# Nanobody mutations against a bacterial polyketide cyclase/dehydrase

The target is a bacterial polyketide cyclase/dehydrase.

Target sequence: MKSIIKVFSFLFLLISFIKTTEATEESVWKKSSSKTYTDVNKEDIWHLWEDVNNWPQWNKGIDSSQIEGPFIVGNFFKLTPKGGKEVKIVLTEIEEGSKFTDCTTFSDPDAEMYDTHVMEETSEGLRLTNTLVVTGPGQSVWIERVAQHLADNALDKMDALVQLARERNK

Starting nanobody (VHH), numbered sequentially along the chain: QVQLVESGGGLVQPRGSLRLSCAASGFTFSSYPMSWYRQAPGKEREMVSTIFRFGGRANYSDSVKGRFTISRDNAKNTVYLHMNSLKPEDTAVYYCNALLLDGAPWGQGTQVTVSS

In silico complex, binder last:
């Protein structure tokens, strides 16, 4: 009986340690949306993406947006969402003509949001993909306040972007 | 008040390695993305790499991807650039700065020279 109890206690400690060490730091929230479009060119989409000052023409969630200087990695732009405060947003990845990522820094509580836009030519048309990632200790707050709404509206924003690109080609 | 002090540069042979350090003071270091820049003679200063606040996320210019690694130590208020497989075109003065911090001054930089 004493030996069985010792083995059982040791096993519980190992199980607890294994469970603790198996706890992952899965502190990353991620959402993606995709849609494929015909009758639109990558070049027209890229032009609209890099034209930050005119994003409100197709992104109805924005009151204003402004970039000073070039659309390159490390530069930032300012964006005022409807009903919100101005934020500074950093360009973090750019593959000209196909992809960009920006990063919004939140405080009180601290979090970061990465917003990635990709376009790919496929046999079925031009595929647009938007991926949102939120990280940091305050991520649950900023997912609720901001990121989930952006994810829910991503396809509508893509539709408006493509519509504007098509209209400018007429 | 804001100070950024770069160190660790030197003369190195091609395919060699260096580790640069940037000691930061006068602001809340952990609240900002930190970047490395470089300026070669006769050229504009250019972004090399940025490290963000969380998750170790970093970006690199195409010219240094796969060869350079940026890291930060918030307890020491220090950002690092580990440079591998160095080439003559990496010769420049290297600077750090806090991305999004208005009015942050440039430090003196640290010279990296890769011999031919």

All structures and binding effects here are model predictions, so experiments might show something different.

## Design 1: F52E

Binder F52, in CDR2, rests against target T92 and C103, and is mutated to glutamate. Predicted verdict: loss.

The variant cannot be placed reliably on the target, so its contacts are unknown. A likely cause is that a charged group replaces a ring that covers part of the target's strand surface.

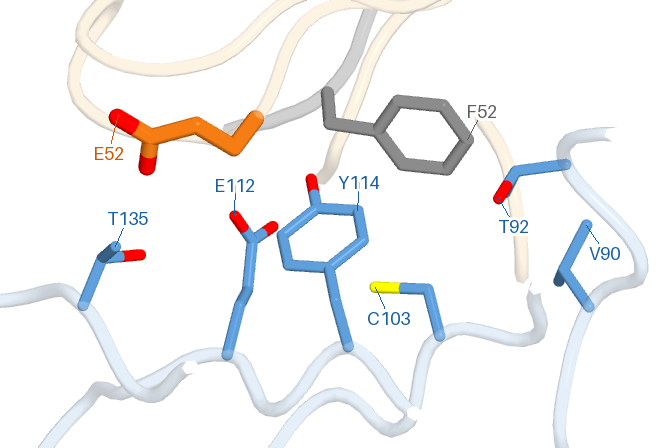
F52E, with the old side chain in gray, the new one in orange, and target residues including T92, C103 and E112 in blue. In every panel, a dashed line is a polar contact in that particular model; the discussion ignores those that don't recur across predictions.

## Design 2: N59L

N59L removes a CDR2 asparagine that touches target T92 and hydrogen-bonds to its backbone. The variant's predicted binding is stronger than that of the parent sequence, and the mutation is carried forward.

L59 gives up the hydrogen bond but stays against T92 and also reaches target V73. The added nonpolar contact probably outweighs both that bond and the packing lost between binder R53 and target E112.

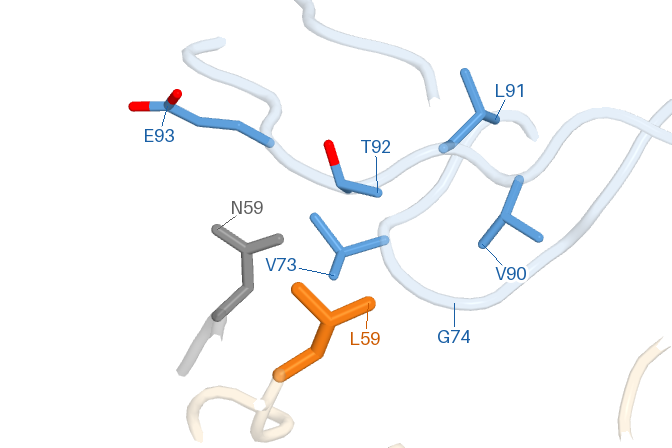
N59L beside target V73, G74, T92 and their neighbors.

## Design 3: R57I

Binder R57, in CDR2, lies against target Y114 and hydrogen-bonds to it. Mutating it to isoleucine seems to hurt predicted binding, so arginine stays.

I57 still touches Y114 but has no polar group to bond with it, and binder L100 loses contact with target F76. This suggests that nonpolar contact alone serves position 57 poorly.

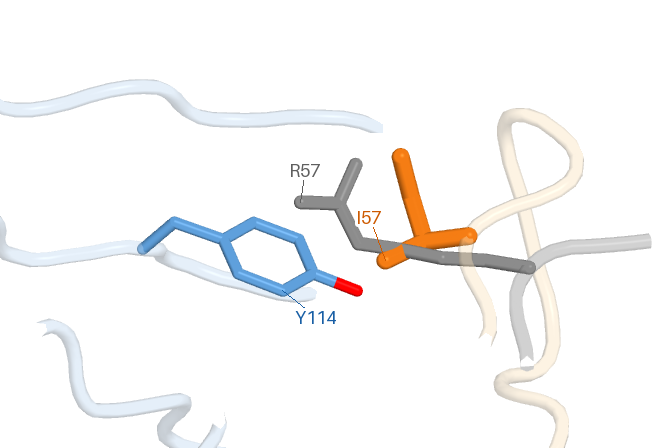
R57I next to target Y114.

## Design 4: G55L

Binder G55, a CDR2 residue with no consistent target contact, is changed to leucine. The computed outcome for binding is an improvement, and G55L joins the parent sequence.

L55 meets target E26 and T135. Elsewhere, binder F52 picks up target V90, and binder R53 again lies against target E112. Leucine plausibly covers surface that glycine leaves bare, and may help seat the loop.

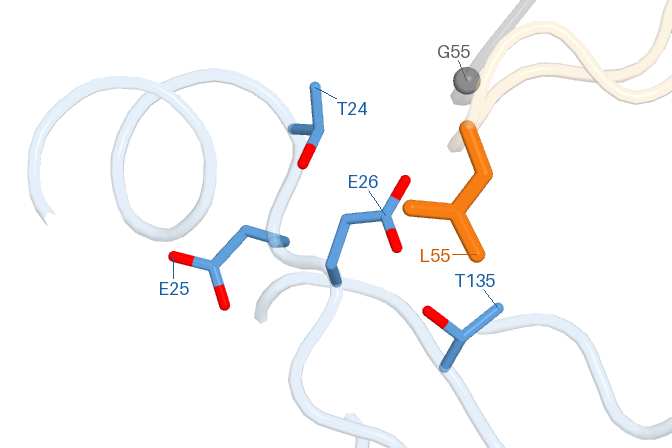
G55L with target T24, E25, E26 and T135.

## Design 5: F52N

F52N puts a small amide in place of the binder ring, which now touches target V90, T92, C103 and E112. The prediction flags a possible large loss of affinity, and F52 is retained.

No dependable bound structure emerges. Asparagine is uncharged, so the trouble it shares with glutamate is probably the removal of a broad hydrophobic surface.

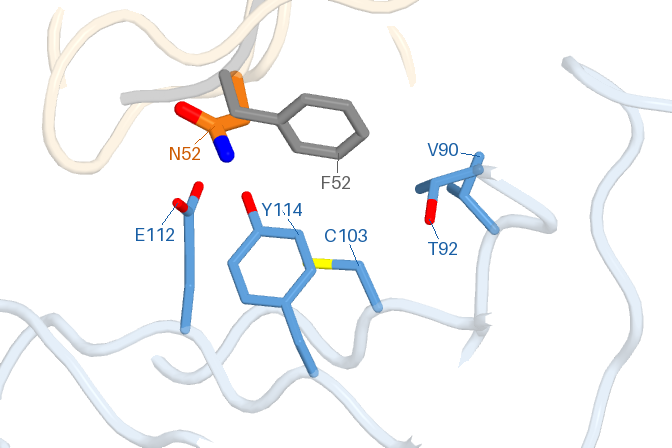
F52N laid onto the earlier design's pose, with target V90, T92, C103, E112 and Y114.

## Design 6: R57N

R57N shortens binder R57, which in the current parent sequence touches target Y114 without a hydrogen bond. Predicted verdict: neutral, and the mutation is not adopted.

N57 both touches Y114 and hydrogen-bonds to it. Taken with R57I, this suggests that polarity matters more here than length or positive charge.

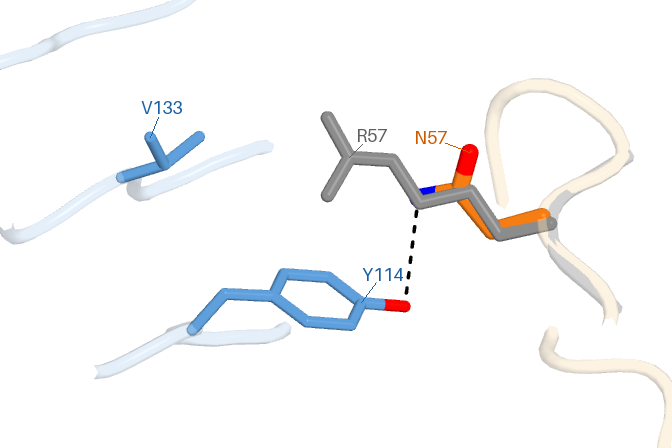
R57N with target Y114 and V133.

## Design 7: L55H

Binder L55, which contacts target E26 and T135, becomes histidine. Modelled binding is on par with that of the parent sequence, which keeps its leucine.

H55 trades those packing contacts for a hydrogen bond to T135, and binder R53 no longer packs against target E112. A fairly bulky ring that also forms a hydrogen bond may roughly make up for the leucine.

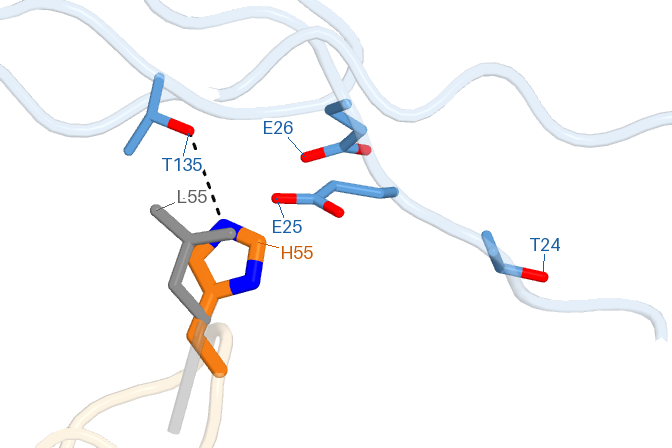
L55H near target T24, E25, E26 and T135.

## Design 8: F52I

F52I swaps the binder ring that spans target V90, T92, C103 and E112 for a branched aliphatic side chain. It seems to hurt predicted binding badly, and is dropped.

The variant's position on the target is uncertain. Hydrophobicity alone appears insufficient, perhaps because isoleucine lacks the reach and flat face of phenylalanine.

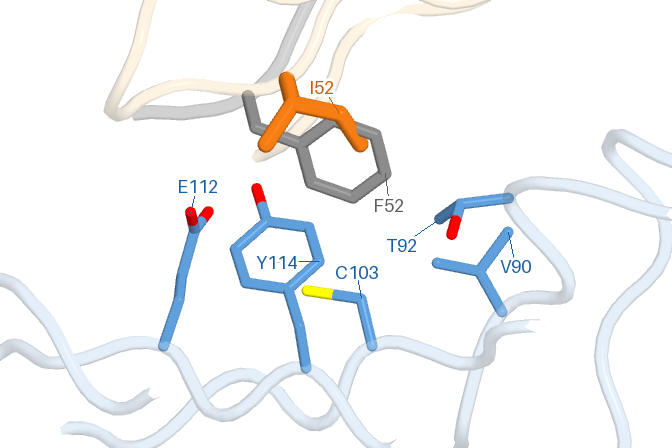
F52I among target V90, T92, C103, E112 and Y114.

## Design 9: L100F

In CDR3, binder L100 sits against target F76, K88 and V90, and is changed to phenylalanine. The predicted outcome is a large improvement, and L100F is carried forward.

F100 touches the same target residues, so the identity of its partners does not explain the gain. The larger ring may fit more fully against aromatic F76, V90 and the aliphatic stem of K88.

The surrounding interface shifts as well. Binder F52 gains target T105 and binder L59 gains target G74, while binder F52 and L99 both leave target V90. The salt bridge from binder D102 to target K88 also disappears.

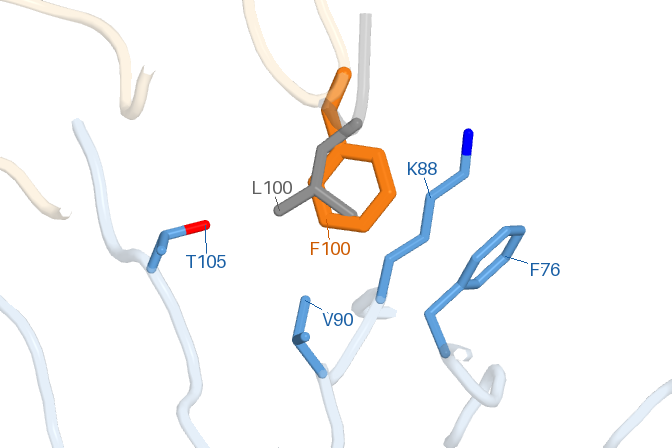
L100F with target F76, K88, V90 and T105.

## Design 10: L55D

Binder L55, now touching only target T135, is mutated to aspartate. The prediction flags a possible steep drop in affinity, so leucine remains.

D55 hydrogen-bonds to T135, but binder R53 loses its packing and backbone hydrogen bond with target E112. Binder F52 shifts from target T105 back to V90, and binder D102 regains its salt bridge to target K88. A short carboxylate probably covers T135 poorly and may be repelled by nearby acidic target residues.

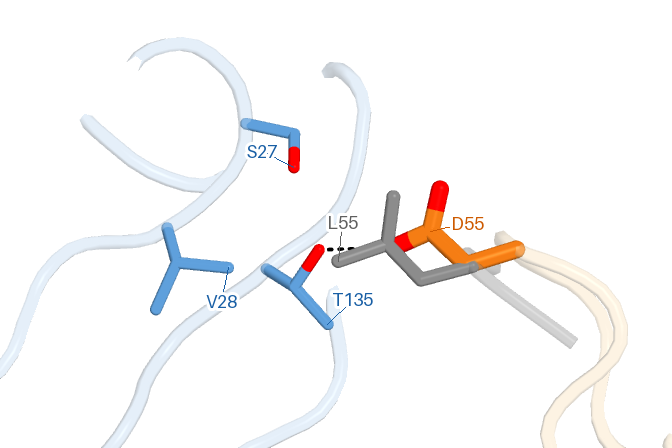
L55D with target S27, V28 and T135.

## Design 11: S31Y

Binder S31, in CDR1, only grazes target D110, and is mutated to tyrosine. Predicted verdict: a large loss, so serine stays.

There is no trustworthy model of the complex, and the faint original contact explains little. There may simply be no room for a large ring beside the target's D110 loop.

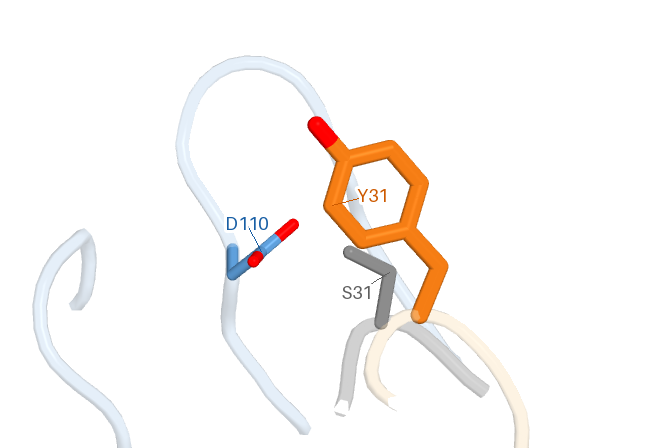
S31Y beside target D110.

## Design 12: F52L

F52L places leucine where binder F52 contacts target T92, C103, T105 and E112. The variant's computed binding is far weaker than that of the parent sequence, which is unchanged.

L52 keeps C103 and picks up target Y114, but misses T92, T105 and E112. Binder L59 also leaves target G74, although binder D102 pairs with target K88 again. As with the other mutations at position 52, the likely cost is the loss of a ring wide enough to bridge several strand residues.

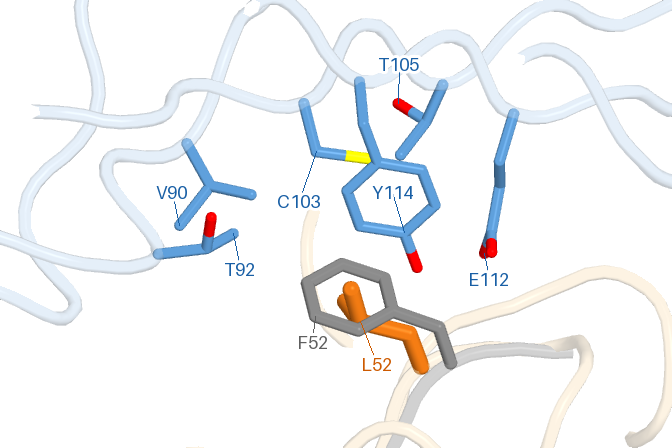
F52L amid target residues including T92, C103, T105, E112 and Y114.

## Design 13: L55N

Binder L55, which rests on target T135, is changed to asparagine. The expected outcome for binding is a sharp decline, and the mutation is set aside.

N55 hydrogen-bonds to target E26 and T135 and lies against E26, and the salt bridge from binder D102 to target K88 returns. However, binder F52 loses target T105, and binder L59 loses target V73 and G74. Since neutral asparagine fares poorly too, charge is unlikely to be the whole problem with aspartate. The hydrogen bonds of these short side chains may not repay the cost of shedding water, whereas the larger histidine may retain enough bulk to compensate.

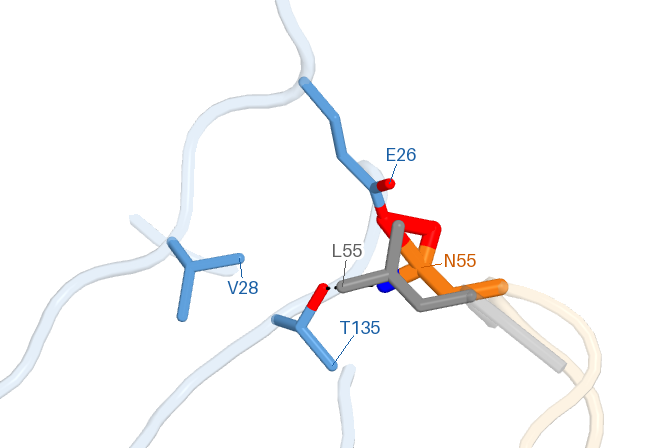
L55N with target E26, V28 and T135.

## Design 14: F54R

Binder F54, in CDR2, lies across target D110, A111, E112, T135, G136 and P137, and is mutated to arginine. The prediction flags a possible major loss of affinity, and F54 is kept.

No clear binding arrangement is found. Despite the acidic residues nearby, this site probably suits a flat ring resting on the backbone and nonpolar atoms of A111, G136 and P137 better than a flexible cation.

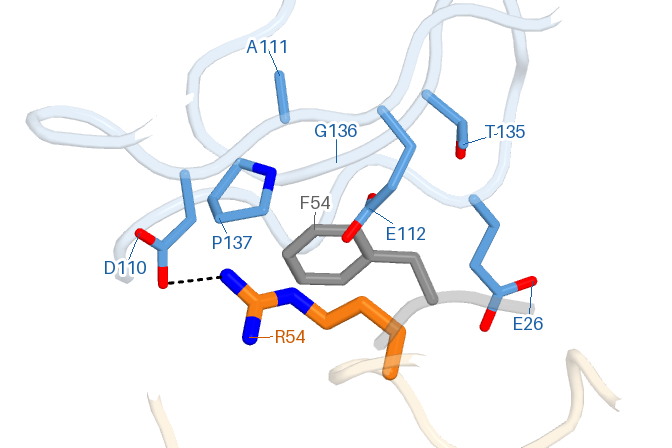
F54R with target residues including D110, A111, E112, G136 and P137.

## Design 15: L59W

Binder L59, in contact with target V73, G74 and T92, becomes tryptophan. Predicted verdict: a large loss, leaving the parent sequence as it is.

The modelled complex is too uncertain to assign contacts. The gain from asparagine to leucine suggests that this patch accepts a nonpolar side chain, but the indole is probably too big for it.

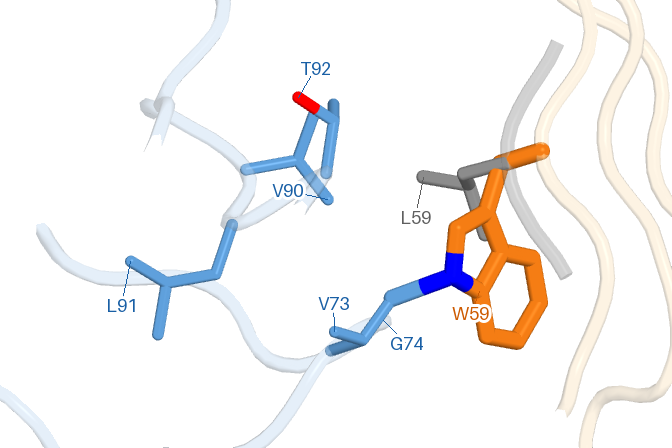
L59W with target V73, G74, V90, L91 and T92.

## Final design and what the target favors

The best design is design 9, which carries N59L, G55L and L100F and is predicted to bind far better than the starting nanobody. Its interface is modelled with confidence.

Final sequence: QVQLVESGGGLVQPRGSLRLSCAASGFTFSSYPMSWYRQAPGKEREMVSTIFRFLGRALYSDSVKGRFTISRDNAKNTVYLHMNSLKPEDTAVYYCNALFLDGAPWGQGTQVTVSS

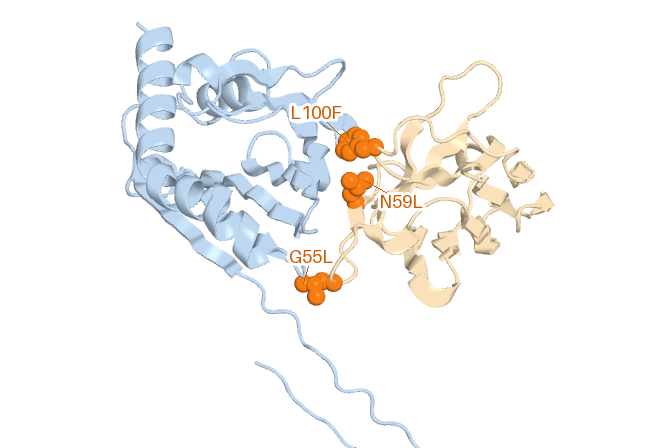
The final complex, with the target in pale blue, the binder in pale orange, and the N59L, G55L and L100F side chains as orange spheres.

The predictions favor an interface carried mainly by binder CDR2, with an aromatic anchor in CDR3. Phenylalanine is preferred over every alternative tried at binder position 52 (on target T92, C103, T105 and E112), position 54 (on target D110–E112 and T135–P137) and position 100 (on target F76, K88 and V90). Binder R53 forms salt bridges with target D110 and E112 and hydrogen-bonds to the backbone of target F106 and A111, while binder framework residue M47 touches target G74. Neither R53 nor M47 is tested by mutation.

Around these anchors, the predictions favor medium-sized nonpolar side chains: leucine at binder position 59, against target V73, G74 and T92, and leucine at position 55, against target T135, where histidine does about as well. Binder position 57, beside target Y114, does better with polar arginine or asparagine than with isoleucine.

The predictions argue against polar or aliphatic replacements for binder F52, arginine at 54, aspartate or asparagine at 55, tyrosine at 31 and tryptophan at 59. They also give little reason to trade packing for a salt bridge between binder D102 and target K88, which is absent from the best design and present in several predicted to be much weaker.